# Substitutions in a minibinder against a phage tail terminator

The binder covers a patch of β-strands, with adjoining loops and a short stretch of helix, on a tail terminator protein from an unclassified Caudoviricetes phage. This surface mixes aromatic and aliphatic side chains with charged groups and exposed backbone. The 70-residue binder lays two helices and their connecting loop across it.

Target sequence: MALKLPTNELVGIQWIKSIEGIPSNSVNTQLPSDNSTWEVSGFIQVSMAGGSPDMYTPQNQPLLQVDCWAAKPNSEKPPWGKANNLAEIIKAATYDKRYWGHLALPPTHEDVRVLGSVATTEPRRVLGDEARFACYTFDLQLFWVRTES

Starting binder: GLSKEQKKEVERQFRIAVIDLLEGLFKRVYLKAKAKPMSPEEIFKIAKDLFENIVEGLKEILQRLIKEAQ

All structures and binding changes here are a computer model's predictions, not measurements. Each step makes substitutions in the binder and is compared with the parent sequence, the best design up to that point.

## 1. Positions 21, 53 and 63

p.Leu21Asn/p.Asn53Glu/p.Gln63Thr underperforms the parent sequence by a wide margin in silico. Binder Asn21 leaves the hydrophobic contact with target Leu115 and Val145 and hydrogen-bonds to target Gln59. Binder Glu53 forms a salt bridge with target Arg113 but loses the backbone hydrogen bonds to target Val114 and Leu115. Binder Thr63 still touches target Glu148. Either loss could matter, but their effects cannot be separated.

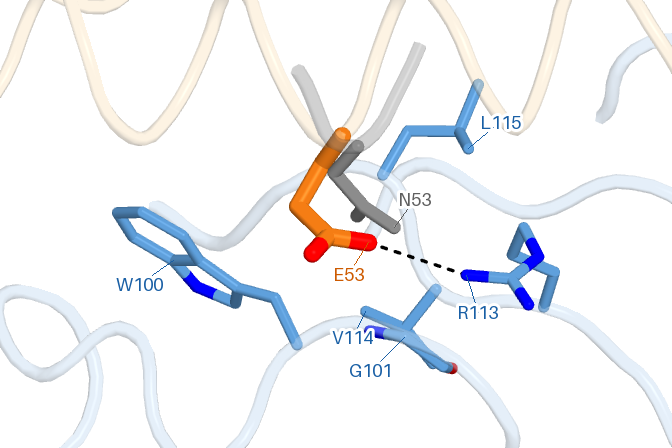
Binder p.Asn53Glu, old side chain gray and new orange, with target Trp100, Gly101, Arg113, Val114 and Leu115 in blue. Here and below, any dashes link polar atoms that lie close in one sampled model; the text counts only contacts that most of the models share.

## 2. Positions 21, 35 and 60

In silico, p.Leu21Phe/p.Ala35Val/p.Glu60Asp underperforms severely. No reliable binding arrangement emerges, so the new contacts are unknown. Bulkier side chains at binder positions 21 and 35 might crowd the interface, and the shorter binder Asp60 might fall short of its salt-bridge partner, target Arg113.

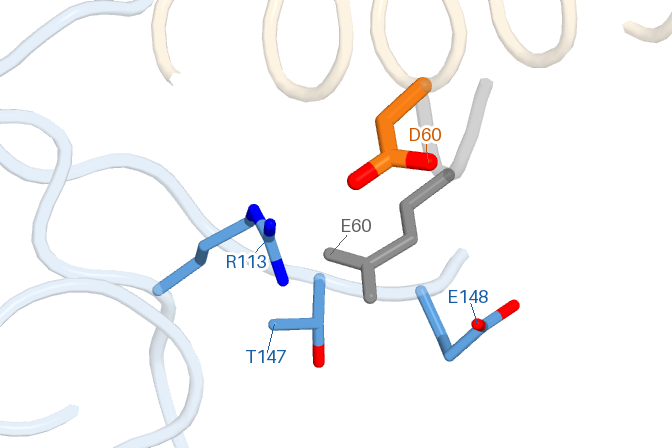
Binder p.Glu60Asp with target Arg113, Thr147 and Glu148.

## 3. Position 49

p.Asp49Leu underperforms in silico. In the binder's second helix, leucine lies against target Lys97 and Trp100 just as aspartate does. Removing a negative charge beside that lysine plausibly costs more than the added hydrophobic surface returns.

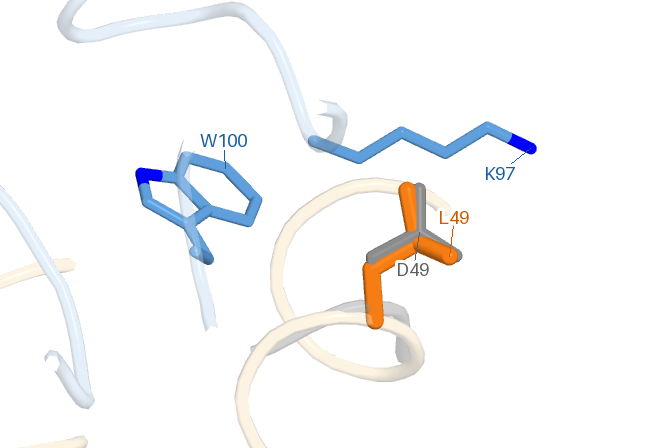
Binder p.Asp49Leu with target Lys97 and Trp100.

## 4. Position 36

With p.Lys36Glu, the design greatly underperforms in silico. Lys36, in the binder's loop, rests against target Tyr95, whereas glutamate only grazes it. Binder Lys32 also loses its backbone hydrogen bond to that tyrosine. A long, positive side chain probably suits the aromatic ring better.

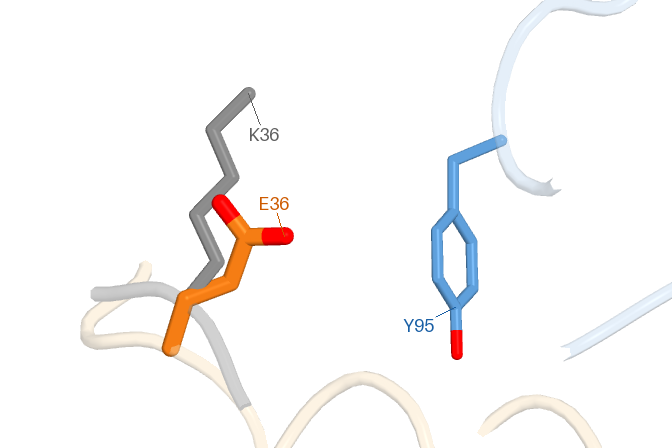
Binder p.Lys36Glu with target Tyr95.

## 5. Positions 20, 21 and 32

p.Asp20Val/p.Leu21Thr/p.Lys32His falls far short of the parent sequence in silico. Binder Val20 loses aspartate's hydrogen bonds with target Gln59, and binder Thr21 no longer reaches target Leu115 and Val145. Binder His32 keeps hydrogen bonds with target Tyr95 and Ser117, though not Thr94. Loosened contacts along the first helix are a likely cause.

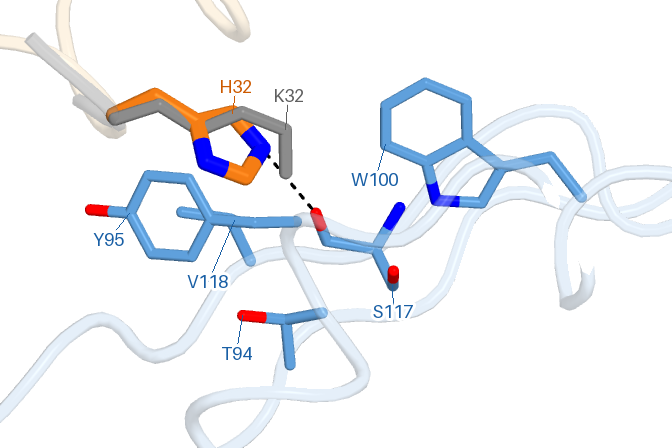
Binder p.Lys32His with target Thr94, Tyr95, Trp100, Ser117 and Val118.

## 6. Position 45

p.Lys45Glu performs on a par with the parent sequence in silico, which stays unchanged. It removes a positive charge near target Lys97, but the glutamate finds no lasting partner. The original repulsion therefore seems to cost little.

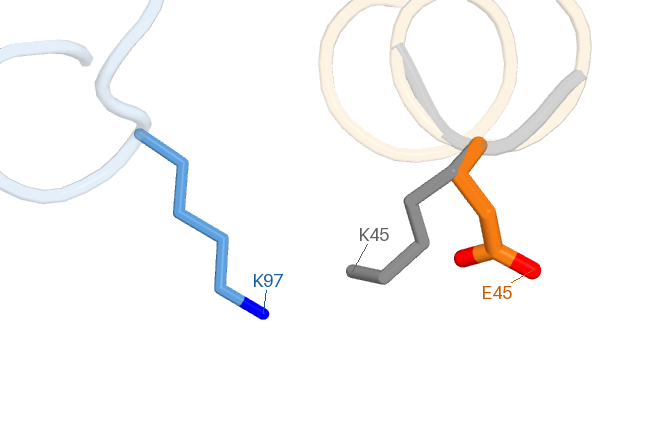
Binder p.Lys45Glu with target Lys97.

## 7. Position 60

The charge reversal p.Glu60Arg underperforms sharply in silico. Glu60, on the binder's second helix, touches target Thr147 and forms a salt bridge with target Arg113. Arginine replaces that attraction with neighbouring positive charges, which likely explains the drop.

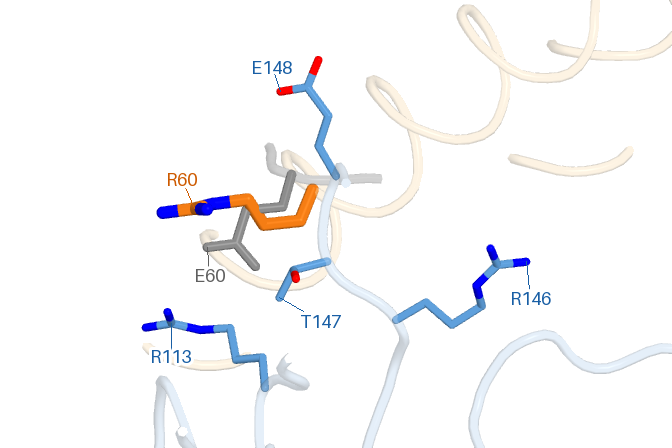
Binder p.Glu60Arg with target Arg113, Arg146, Thr147 and Glu148.

## 8. Position 63

p.Gln63Glu outperforms in silico and joins the parent sequence. Glutamine touches target Glu148, while glutamate has no persistent contact. Nearby, binder Arg64 reaches target Ser149 and binder Glu68 forms a salt bridge with target Arg146, although binder Ile61 leaves target Pro58. The benefit may come indirectly, from how the end of the second helix settles.

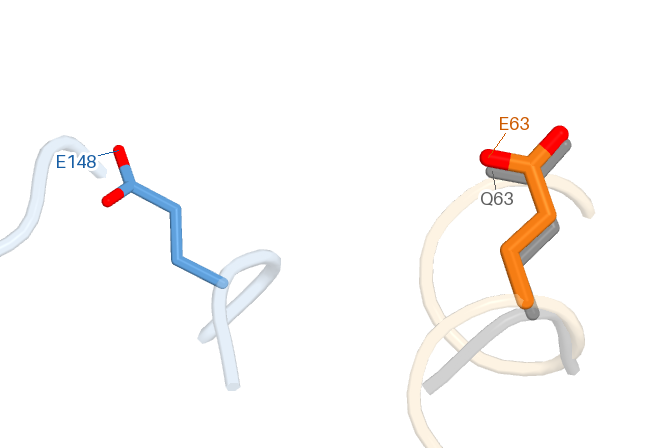
Binder p.Gln63Glu with target Glu148.

## 9. Positions 21, 36 and 56

p.Leu21Asn/p.Lys36Arg/p.Glu56Gln underperforms heavily in silico. Binder Arg36 keeps the contact with target Tyr95, and binder Gln56 leans on target Arg113. As in step 1, binder Asn21 trades its hydrophobic partners for target Gln59, while binder Asp20 loses its hold on target Thr57 and Pro58. The repeated pattern casts suspicion on Asn21 without isolating it.

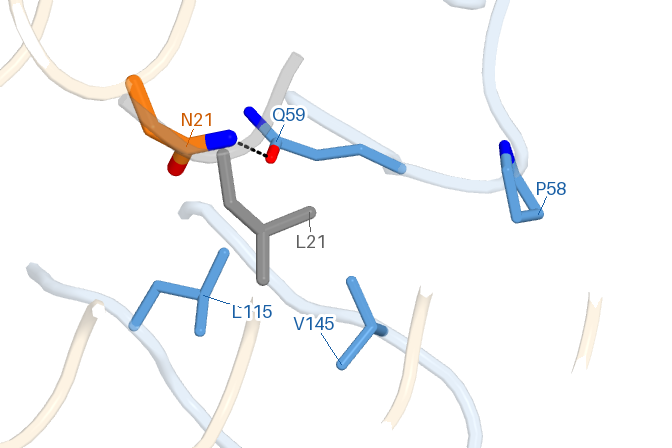
Binder p.Leu21Asn with target Pro58, Gln59, Leu115 and Val145.

## 10. Position 32

On its own, p.Lys32Asn leads the design to underperform substantially in silico. From the binder's first helix, Lys32 lies along target Tyr95 and Trp100 and hydrogen-bonds to the backbone of target Thr94 and Ser117. Asparagine merely brushes this site, probably lacking the reach to combine those roles.

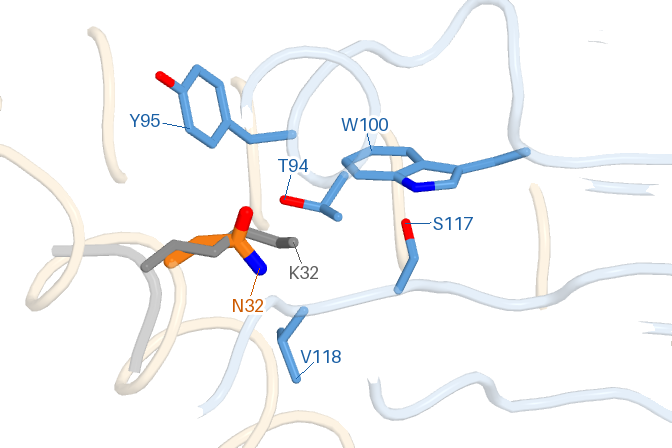
Binder p.Lys32Asn with target Thr94, Tyr95, Trp100, Ser117 and Val118.

## 11. Positions 21, 28 and 32

p.Leu21Asn/p.Arg28Met/p.Lys32Asn trails the parent sequence by far in silico. Binder Met28 keeps arginine's contacts with target Val118 and Phe143 and adds Gly116 and Ser117. However, binder Asn21 again leaves its hydrophobic site, and binder Asn32 misses the target Thr94 backbone. Since Asn32 is costly alone, the result says little about methionine.

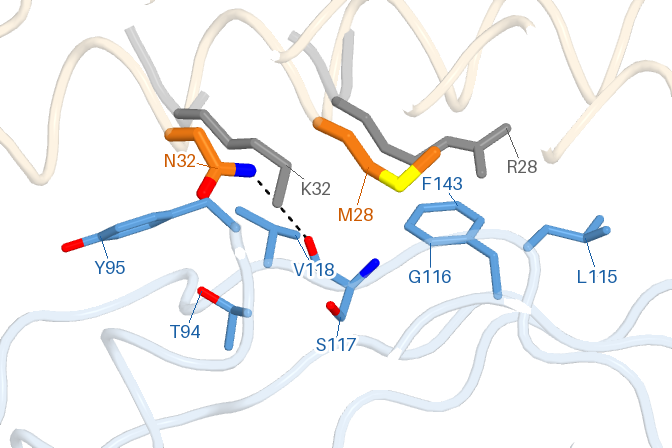
Binder p.Lys32Asn/p.Arg28Met with target Thr94, Tyr95, Gly116, Ser117, Val118 and Phe143.

## 12. Positions 35, 60 and 64

For p.Ala35Phe/p.Glu60Asp/p.Arg64Tyr, the outcome is a large underperformance in silico. The binder cannot be placed with confidence. In the parent sequence, Ala35 skirts target Tyr95 and Glu122, Glu60 pairs with target Arg113, and Arg64 lines the target's C-terminal tail. Crowding or a weakened salt bridge is possible, but there are no contacts to check.

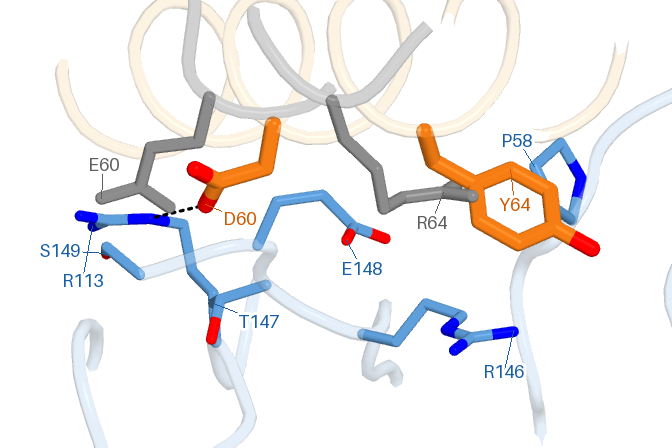
Binder p.Arg64Tyr/p.Glu60Asp with target Arg113, Arg146, Thr147, Glu148 and Ser149.

## 13. Positions 35, 53 and 64

p.Ala35Asn/p.Asn53Gln/p.Arg64Ser strongly underperforms in silico, and its placement is also uncertain. Binder Asn53 normally hydrogen-bonds to target Arg113 and the backbone of Val114 and Leu115, a geometry that glutamine's extra carbon could upset. Enlarging binder Ala35 or shortening binder Arg64 could equally be responsible.

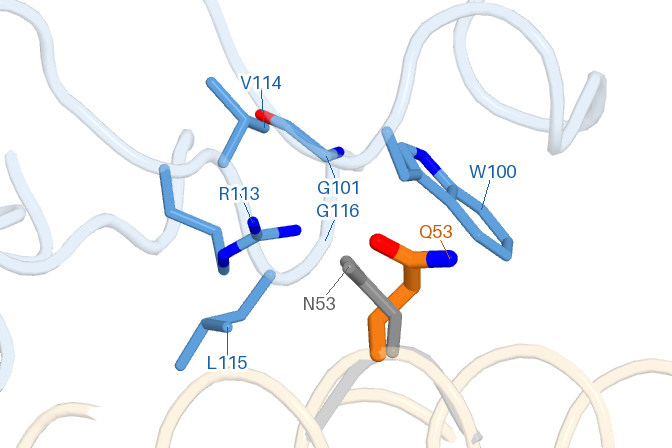
Binder p.Asn53Gln with target Trp100, Arg113, Val114 and Leu115.

## 14. Position 36

p.Lys36Arg roughly matches the parent sequence in silico and is not adopted at this step. Arginine rests against target Tyr95 as lysine does. Together with step 4, this suggests that either long, positive side chain can serve.

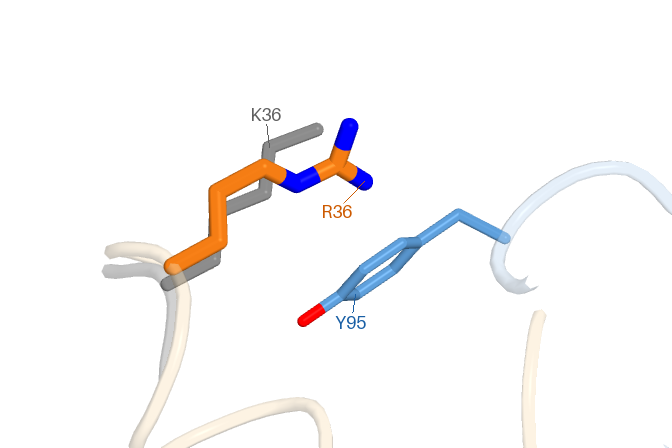
Binder p.Lys36Arg with target Tyr95.

## 15. Positions 23, 28 and 56

In silico, p.Glu23Arg/p.Arg28Gly/p.Glu56Phe comes out about level, so the parent sequence stands. Binder position 23 has no stable contact before or after. Binder Gly28 loses target Phe143 and scarcely meets Val118, while binder Phe56 settles against target Arg113. The binder shifts, with its Leu31 gaining target Thr120 and its Asp20 losing target Thr57 and Pro58. Gains and losses may cancel.

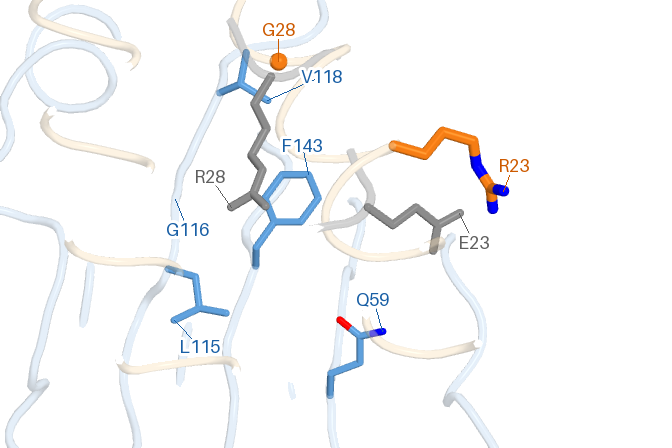
Binder p.Arg28Gly/p.Glu23Arg with target Gln59, Leu115, Val118 and Phe143.

## 16. Positions 4, 28 and 36

p.Lys4Pro/p.Arg28Met/p.Lys36Arg outperforms by a wide margin in silico and becomes the parent sequence. Binder Met28 spreads over target Leu115, Gly116, Val118 and Phe143, a nonpolar surface that should suit its flexible, uncharged side chain. Binder Lys27 gains contact with target Phe143 and a hydrogen bond to target Gln61. Binder Arg36 stays on target Tyr95, and binder position 4 has no lasting target contact either way. Because Arg36 alone is neutral, Met28 is a plausible source of the gain, though an indirect effect of Pro4 cannot be excluded.

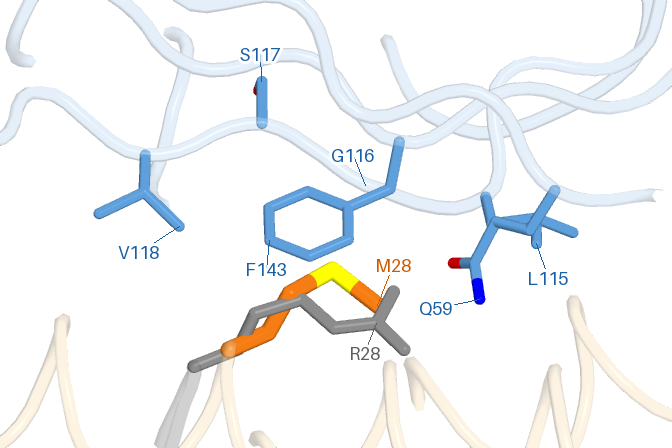
Binder p.Arg28Met with target Leu115, Gly116, Val118 and Phe143.

## The resulting design

The best design overall carries p.Lys4Pro/p.Arg28Met/p.Lys36Arg/p.Gln63Glu. It far outperforms the starting binder in silico, with a confidently predicted interface.

Final binder: GLSPEQKKEVERQFRIAVIDLLEGLFKMVYLKAKARPMSPEEIFKIAKDLFENIVEGLKEILERLIKEAQ

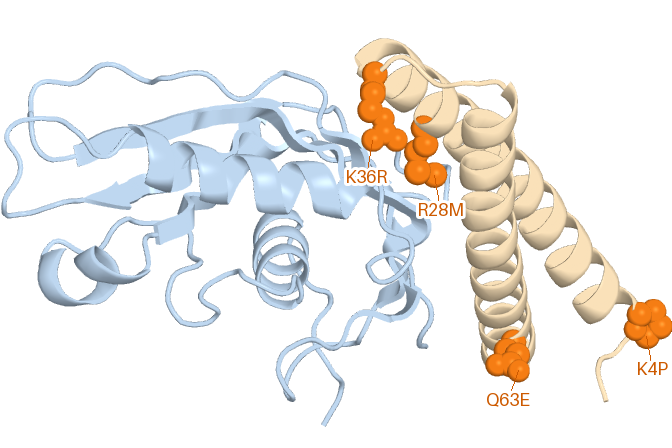
The final complex, with the target pale blue, the binder pale orange and side chains that differ from the start as orange spheres.

## What the predictions favor

On the binder's first helix, the predictions favor nonpolar side chains over the target's strands: Leu21 against target Leu115 and Val145, and Met28 against target Val118 and Phe143. Both preferences rest on combined substitutions. Around target Tyr95, they favor long, positive side chains, with lysine at binder position 32 and lysine or arginine at 36.

On the second helix, they favor binder Asp49 near target Lys97, Glu60 opposite target Arg113, and Glu63 near the helix end. Binder Asp20 and Asn53 hydrogen-bond to the target backbone and appear worth keeping, though neither is tested alone.

The clearest substitutions to avoid are asparagine at binder position 32, glutamate at 36, arginine at 60 and, less severely, leucine at 49. Replacing binder Leu21 or enlarging binder Ala35 also looks risky, since every combination that does so underperforms in silico.